# Side-chain swaps in a minibinder against a sigma-70 factor

The target is a sigma-70 family RNA polymerase sigma factor from Streptomycetaceae.

Target sequence: MPAHRARPHRRLDLTALHDLHRRHYLRYAELLLHAADAHRAIDDAFDALAETWPQILSTSSPAACAWQAVRDHVRALADPTRLRPTAHLEPHQQDALLLHTVLALPIDVIADLTGAEAATVHVHLRTLTDRAARPAPG

Starting binder sequence: SDPELMEQLRALLLELYENKAGEIPEVVLRAIRRKAAEIGPGASNAGKNFLKILVEFLEEKAREGYSAREVLEFGIRMVEYFLAS

In silico complex, binder last:
């Protein structure tokens, strides 16, 4: 059976997902990378997603898969000195700090972007706030 | 099945394209949201995710200033892509 599907056609819904969140992916990436690397990391993440997109589309959350791919590609390129200030936090706490506290994104936007429940994002922010309120002993 | 449900959506989009392409985008978006809500419960996870992405994308195109005709063209192409895969 001829299963030919032009690559642009196979990617229309992936392209749509990318476009919906592109501004926020880029703002996140630019916290850790300069602009050219930020764009490249996001493009590479979506090229990787395209390889397995039918499987990803069948999962519980394609947004979560896309977020994880962007996060992984950005952080793989980031200078360790840019990663060090949050290295003591769990990954979900790192994300909550950068997206909510630094970028000032609303909880609903973070939930949509990362494929998480809004309640889960709220919990991560509460635990982060508890840690941020503690004095830094140095 | 997903193909049968997406064929219903395609039929609606073509009807809107023929009859409502000159309206403000919200007229067609309302119909699209209603159809997606009607067929979504019977769709697979992939179908449900596709419908969510489609509706959100068309809503964003309308906010960017695309006409109802253009929004419908985007929708038709995406649904036809889904059916061809």
């Amino acid at each position: 059976m001829p299963a030919h599907r032009a690559r642009p056609h196979r990617r229309l819904d992936l392209t749509a997902l990318h476009d919906l969140h592109r501004r926020h992916y880029l703002r996140y990436a630019e916290l850790l990378l300069h602009a050219a690397d930020a764009h490249r990391a996001i493009d590479d993440a979506f090229d990787a997603l395209a390889e397995t997109w039918p499987q990803i589309l069948s999962t519980s959350s394609p947004a979560a898969c896309a977020w994880q791919a962007v996060r992984d590609h950005v952080r793989a390129l980031a200078d360790p000195t840019r990663l060090r200030p949050t290295a003591h936090l769990e990954p979900h706490q790192q994300d909550a700090l950068l997206l909510h506290t630094v970028l000032a994104l609303p909880i609903d936007v973070i939930a949509d972007l990362t494929g998480a429940e809004a309640a889960t994002v709220h919990v991560h922010l509460r635990t982060l706030t508890d840690r941020a309120a503690r004095p830094a002993p140095g | 099945s997903d193909p049968e449900l997406m064929e219903q959506l395609r039929a609606l989009l073509l009807e809107l394209y023929e009859n409502k392409a000159g309206e403000i985008p919200e007229v067609v978006l309302r119909a699209i949201r209603r159809k997606a809500a009607e067929i979504g419960p019977g769709a697979s996870n992939a179908g449900k995710n596709f419908l969510k992405i489609l509706v959100e994308f068309l809503e964003e195109k309308a906010r960017e200033g695309y006409s109802a005709r253009e929004v419908l063209e985007f929708g038709i192409r995406m649904v036809e892509y889904f059916l061809a895969s």

Every structure here is predicted, and each effect on binding is a computed judgment of the interface, not a measurement.

1. Q: What does N49I do to the starting design? A: The predicted effect is strongly negative. On binder helix 3, N49 hydrogen-bonds to the backbone of target L57 and T59 and rests against P62. Isoleucine's side chain cannot form those bonds, which may be why the variant has no reliable modelled pose. The starting design remains the current lead.

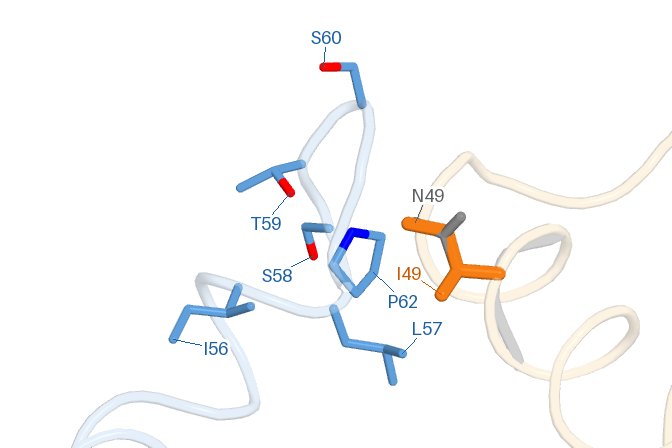
N49I overlaid on the earlier pose, with the old side chain gray, the new one orange, and target residues including L57, T59 and P62 blue. Only one of the repeated predictions is pictured each time, with dashes for its possible hydrogen bonds; the text counts only contacts that most of the models share.

2. Q: How does R77M, on binder helix 4, fare? A: It underperforms badly in silico. R77 only grazes target L12, yet with methionine the binder cannot be placed with confidence. So slight a contact does not explain the loss.

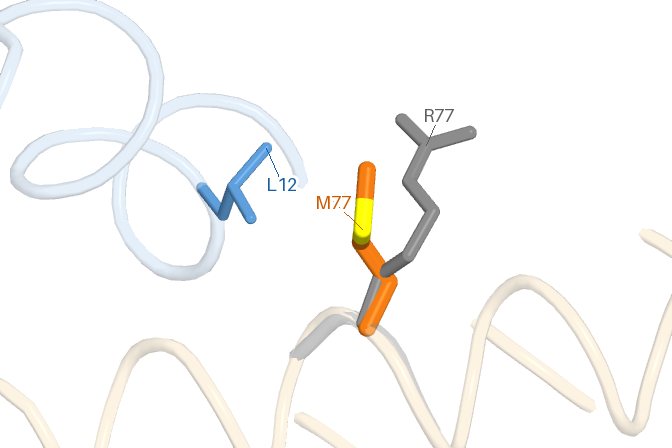
R77M overlaid on the earlier pose, beside target L12.

3. Q: What happens with I53A, on helix 3? A: The swap is predicted to destabilize the complex severely. Binder I53 packs against target D13 and W53, while the alanine variant finds no convincing pose. A lone methyl group probably leaves too much of that space empty.

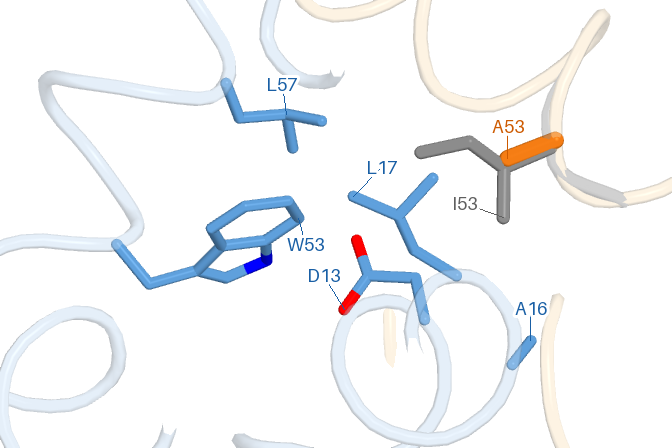
I53A overlaid on the earlier pose, near target D13, L17 and W53.

4. Q: Does N45S, also on helix 3, make a difference? A: It is expected to hurt a great deal. Binder N45 lies against target S58, and with serine the docking becomes uncertain. Serine is polar too, but may lack the reach or bonding pattern of asparagine's amide.

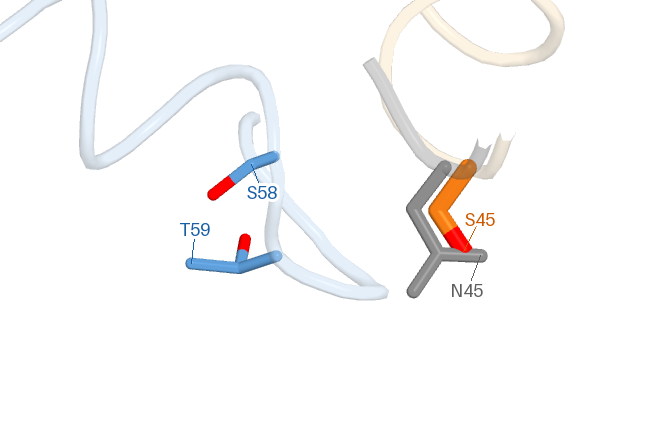
N45S with target S58 and T59.

5. Q: What about F57D, farther along that helix? A: The predicted effect is sharply negative. The binder's F57 ring covers target A16, whereas aspartate yields no dependable pose. A short, charged side chain is likely a poor partner for this nonpolar spot.

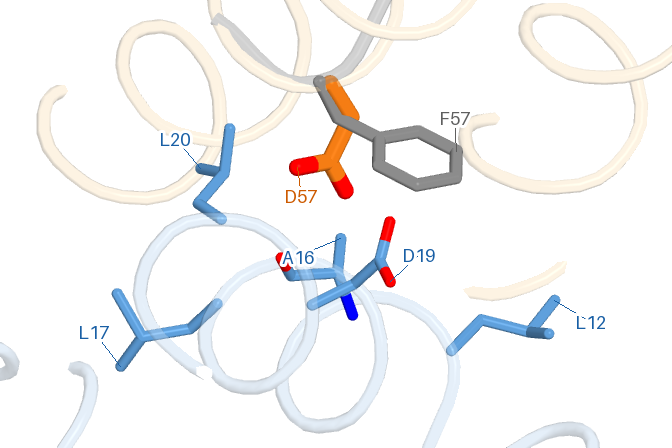
F57D overlaid on the earlier pose, near target A16, D19 and L20.

6. Q: How does R77D compare with the current lead? A: It outperforms by a wide margin in silico and becomes the current lead. Aspartate, like arginine, only brushes target L12. Elsewhere, binder I53 trades target D13 for L17, binder F57 reaches target D19, binder Y81 leaves target H9, and binder E56 approaches the like-charged target D112. These shifts offer no clear explanation, though an acid may suit the target's arginine-rich N-terminal stretch.

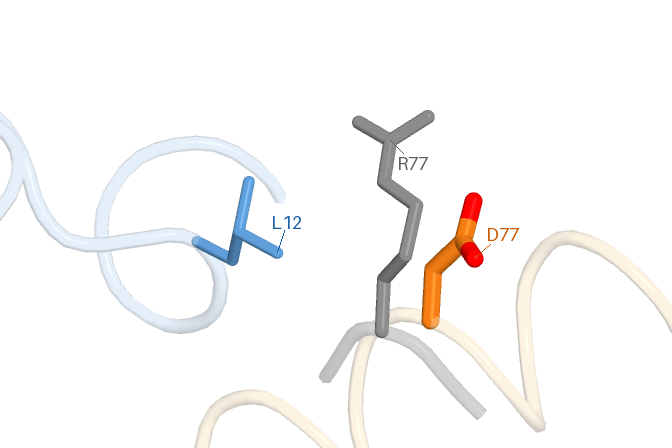
R77D beside target L12.

7. Q: With R77D carried forward, what does N49T do? A: It is predicted to destabilize the complex greatly. In the current lead, N49 bonds to the backbone of target L57 and touches P62. With threonine, no trustworthy pose emerges. Its hydroxyl can form hydrogen bonds, but perhaps sits too close to the binder helix to make this one.

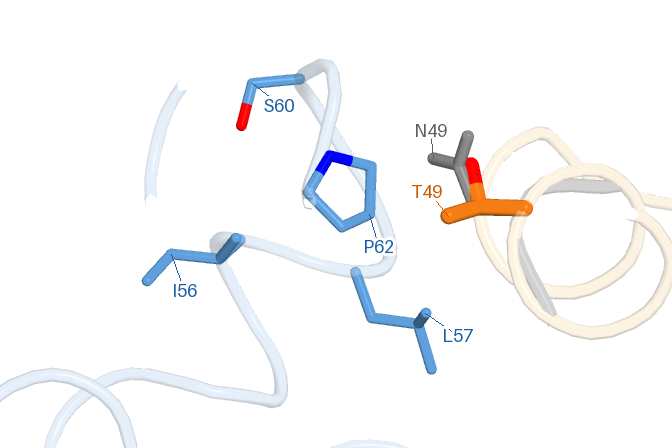
N49T overlaid on the earlier pose, near target L57 and P62.

8. Q: And N49E, at the same position? A: This variant falls far behind in silico. Asparagine's contacts with target L57 and P62 give way to an uncertain placement. Glutamate is longer and, when charged, cannot donate a hydrogen bond. Together with isoleucine and threonine, it suggests that the site needs an amide of asparagine's length.

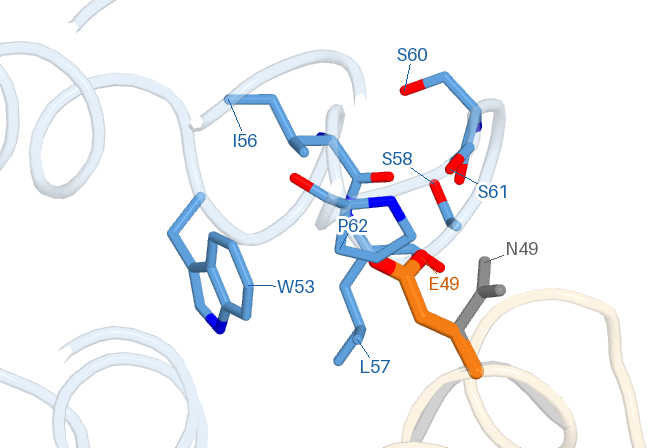
N49E overlaid on the earlier pose, near target L57, S60 and P62.

9. Q: What follows from N45D? A: The predicted effect is large and negative. Both side chains sit against target S58, so the contacts alone do not account for it. Since aspartate nearly matches asparagine in shape and serine also fares poorly, the neutral amide may be what matters.

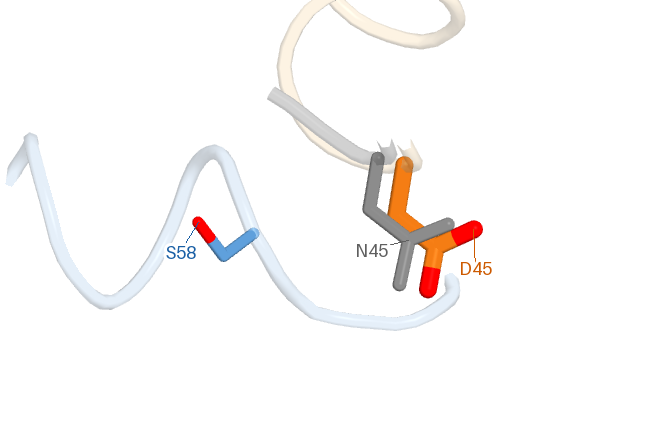
N45D beside target S58.

10. Q: How does the interface respond to F57Y? A: Predicted binding is about the same, and the current lead keeps F57. Phenylalanine touches target A16 and D19, while tyrosine retains only A16. Set beside the aspartate result, this suggests that a ring over A16 is the useful feature.

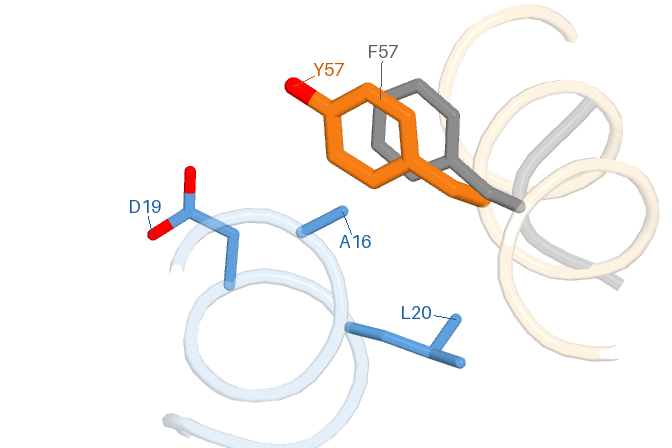
F57Y with target A16, D19 and L20.

11. Q: What is the effect of M78R, on helix 4? A: It is expected to hurt substantially. Binder M78 nestles against target D13 and A16, but arginine contacts L12 instead and forms no salt bridge with D13. Methionine's flexible, nonpolar chain seems the better fit for this helix surface.

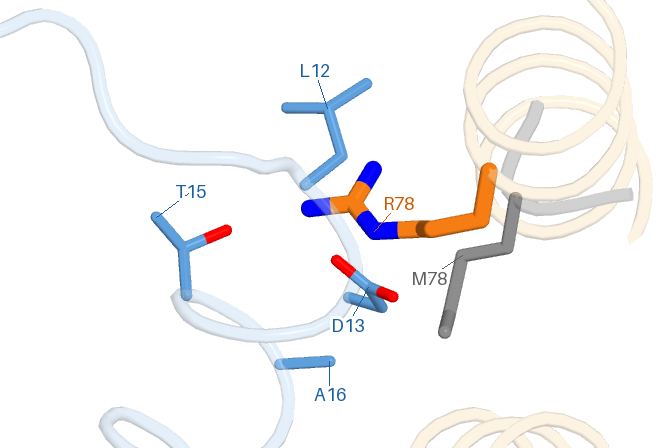
M78R near target L12, D13 and A16.

12. Q: Where does A46N, on helix 3, land? A: It underperforms heavily in silico. Asparagine meets target L57 just as alanine does, and binder Y81 regains target H9, so the contacts show no obvious penalty. Holding a larger polar group against leucine may be costly.

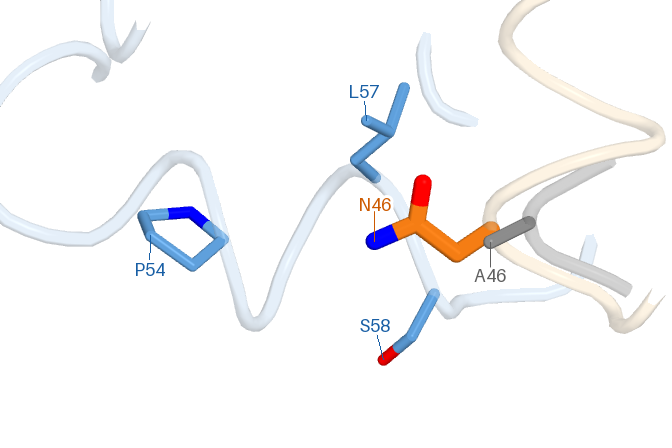
A46N with target P54, L57 and S58.

13. Q: What does A46E do there? A: It is predicted to destabilize the complex markedly. Glutamate keeps alanine's contact with target L57, but the binder shifts its pose, plausibly to accommodate a long, charged side chain in a tight space.

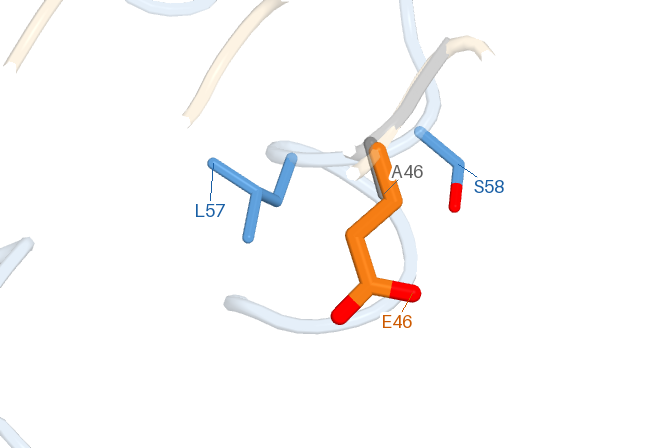
A46E with target L57 and S58.

14. Q: Back on helix 4, how does D77Y perform? A: The predicted effect is strongly negative. D77 hardly contacts target L12, yet tyrosine leaves the binder without a credible pose. Direct contacts do not explain this, although tyrosine and methionine both put a sizable, uncharged group at the edge of the interface.

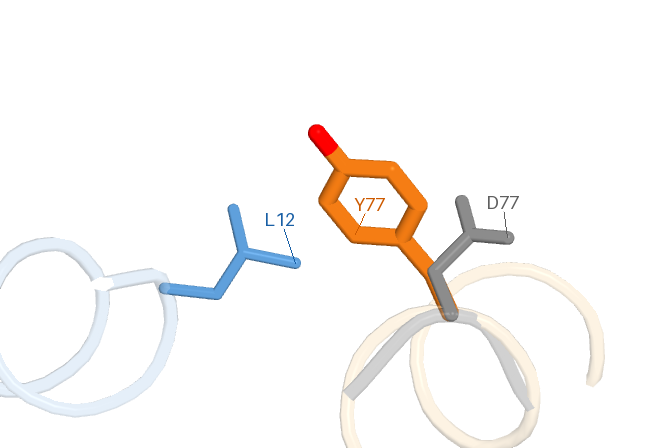
D77Y overlaid on the earlier pose, beside target L12.

15. Q: What comes of A46G? A: It is expected to hurt, though less than the other swaps here. Alanine packs against target L57, while glycine only skims L57 and S58. A new hydrogen bond from binder N45 to the target's T59 backbone apparently cannot compensate. Alanine's methyl probably supplies just enough bulk while also favoring the helix.

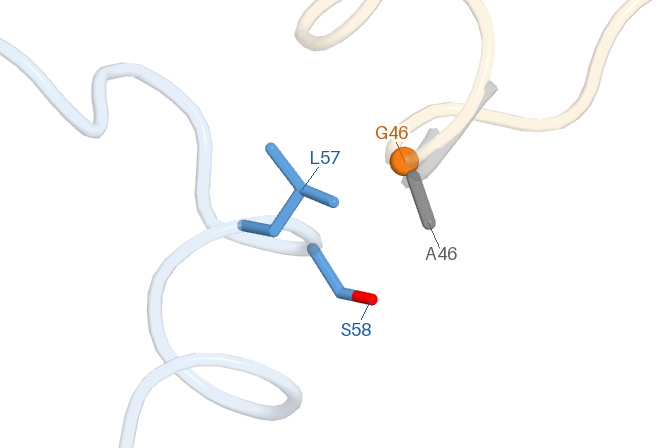
A46G with target L57 and S58.

16. Q: How does Y81D, on helix 4, turn out? A: It is predicted to stabilize the complex, and joins R77D in the current lead. Tyrosine leans on target R11 and L12. Aspartate keeps the L12 contact and hydrogen-bonds to that residue's backbone. Binder S85 now touches and hydrogen-bonds to target R11, and binder F57 gains target L20, while binder I53 loses target L17. The gains plausibly outweigh the repulsion between the new aspartate and nearby target D13.

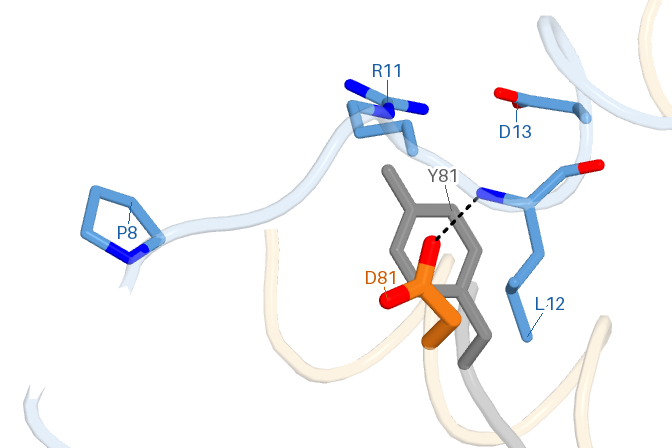
Y81D with target P8, R11, L12 and D13.

17. Q: With both swaps in place, what does S85W do in the binder's terminal loop? A: The predicted effect is roughly neutral, so S85 stays. Tryptophan still lies against target R11 but gives up serine's hydrogen bond. Its broad ring may compensate, or the bond may contribute little.

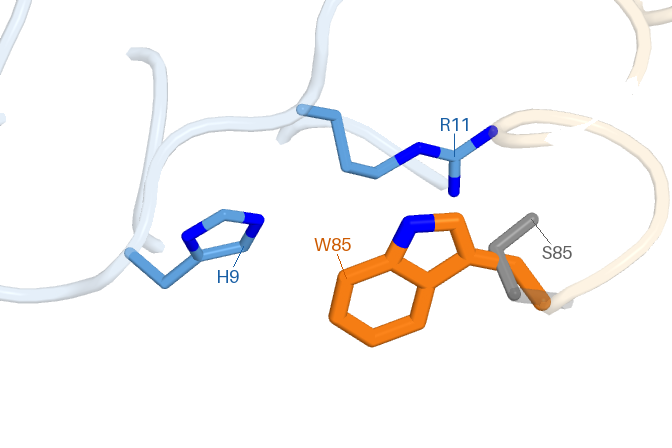
S85W with target H9 and R11.

The best design overall is R77D+Y81D, which far outperforms the start in silico and has a confidently predicted interface.

Final binder sequence: SDPELMEQLRALLLELYENKAGEIPEVVLRAIRRKAAEIGPGASNAGKNFLKILVEFLEEKAREGYSAREVLEFGIDMVEDFLAS

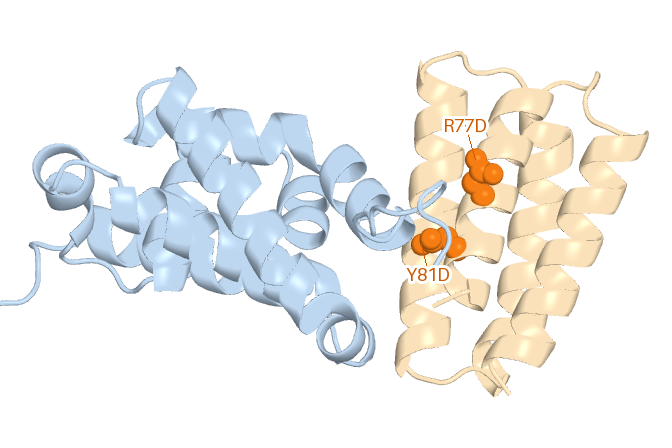
The final complex, with the target pale blue, the binder pale orange and the R77D+Y81D side chains as orange spheres.

The predictions favor a binder whose helix 3 carries most of the interface. They prefer asparagine at 45 against target S58, alanine at 46 against target L57, and asparagine at 49 to bond with the target backbone at L57 and T59. Farther along, they favor isoleucine's nonpolar bulk at 53 against target D13 and W53, and phenylalanine or tyrosine at 57 over target A16. Binder F50, E56 and E60 also make contact, but their preferences are untested.

On helix 4, the predictions favor methionine at 78 across target L12, D13 and A16, aspartate at 81 to bond with the target's L12 backbone, and aspartate at 77 despite its minimal contact. Binder position 85 accepts serine or tryptophan. The binder changes to avoid, on these predictions, are replacing N45 or N49, enlarging or removing the methyl at 46, trimming 53 to alanine, putting aspartate at 57 or arginine at 78, and placing a large uncharged side chain at 77.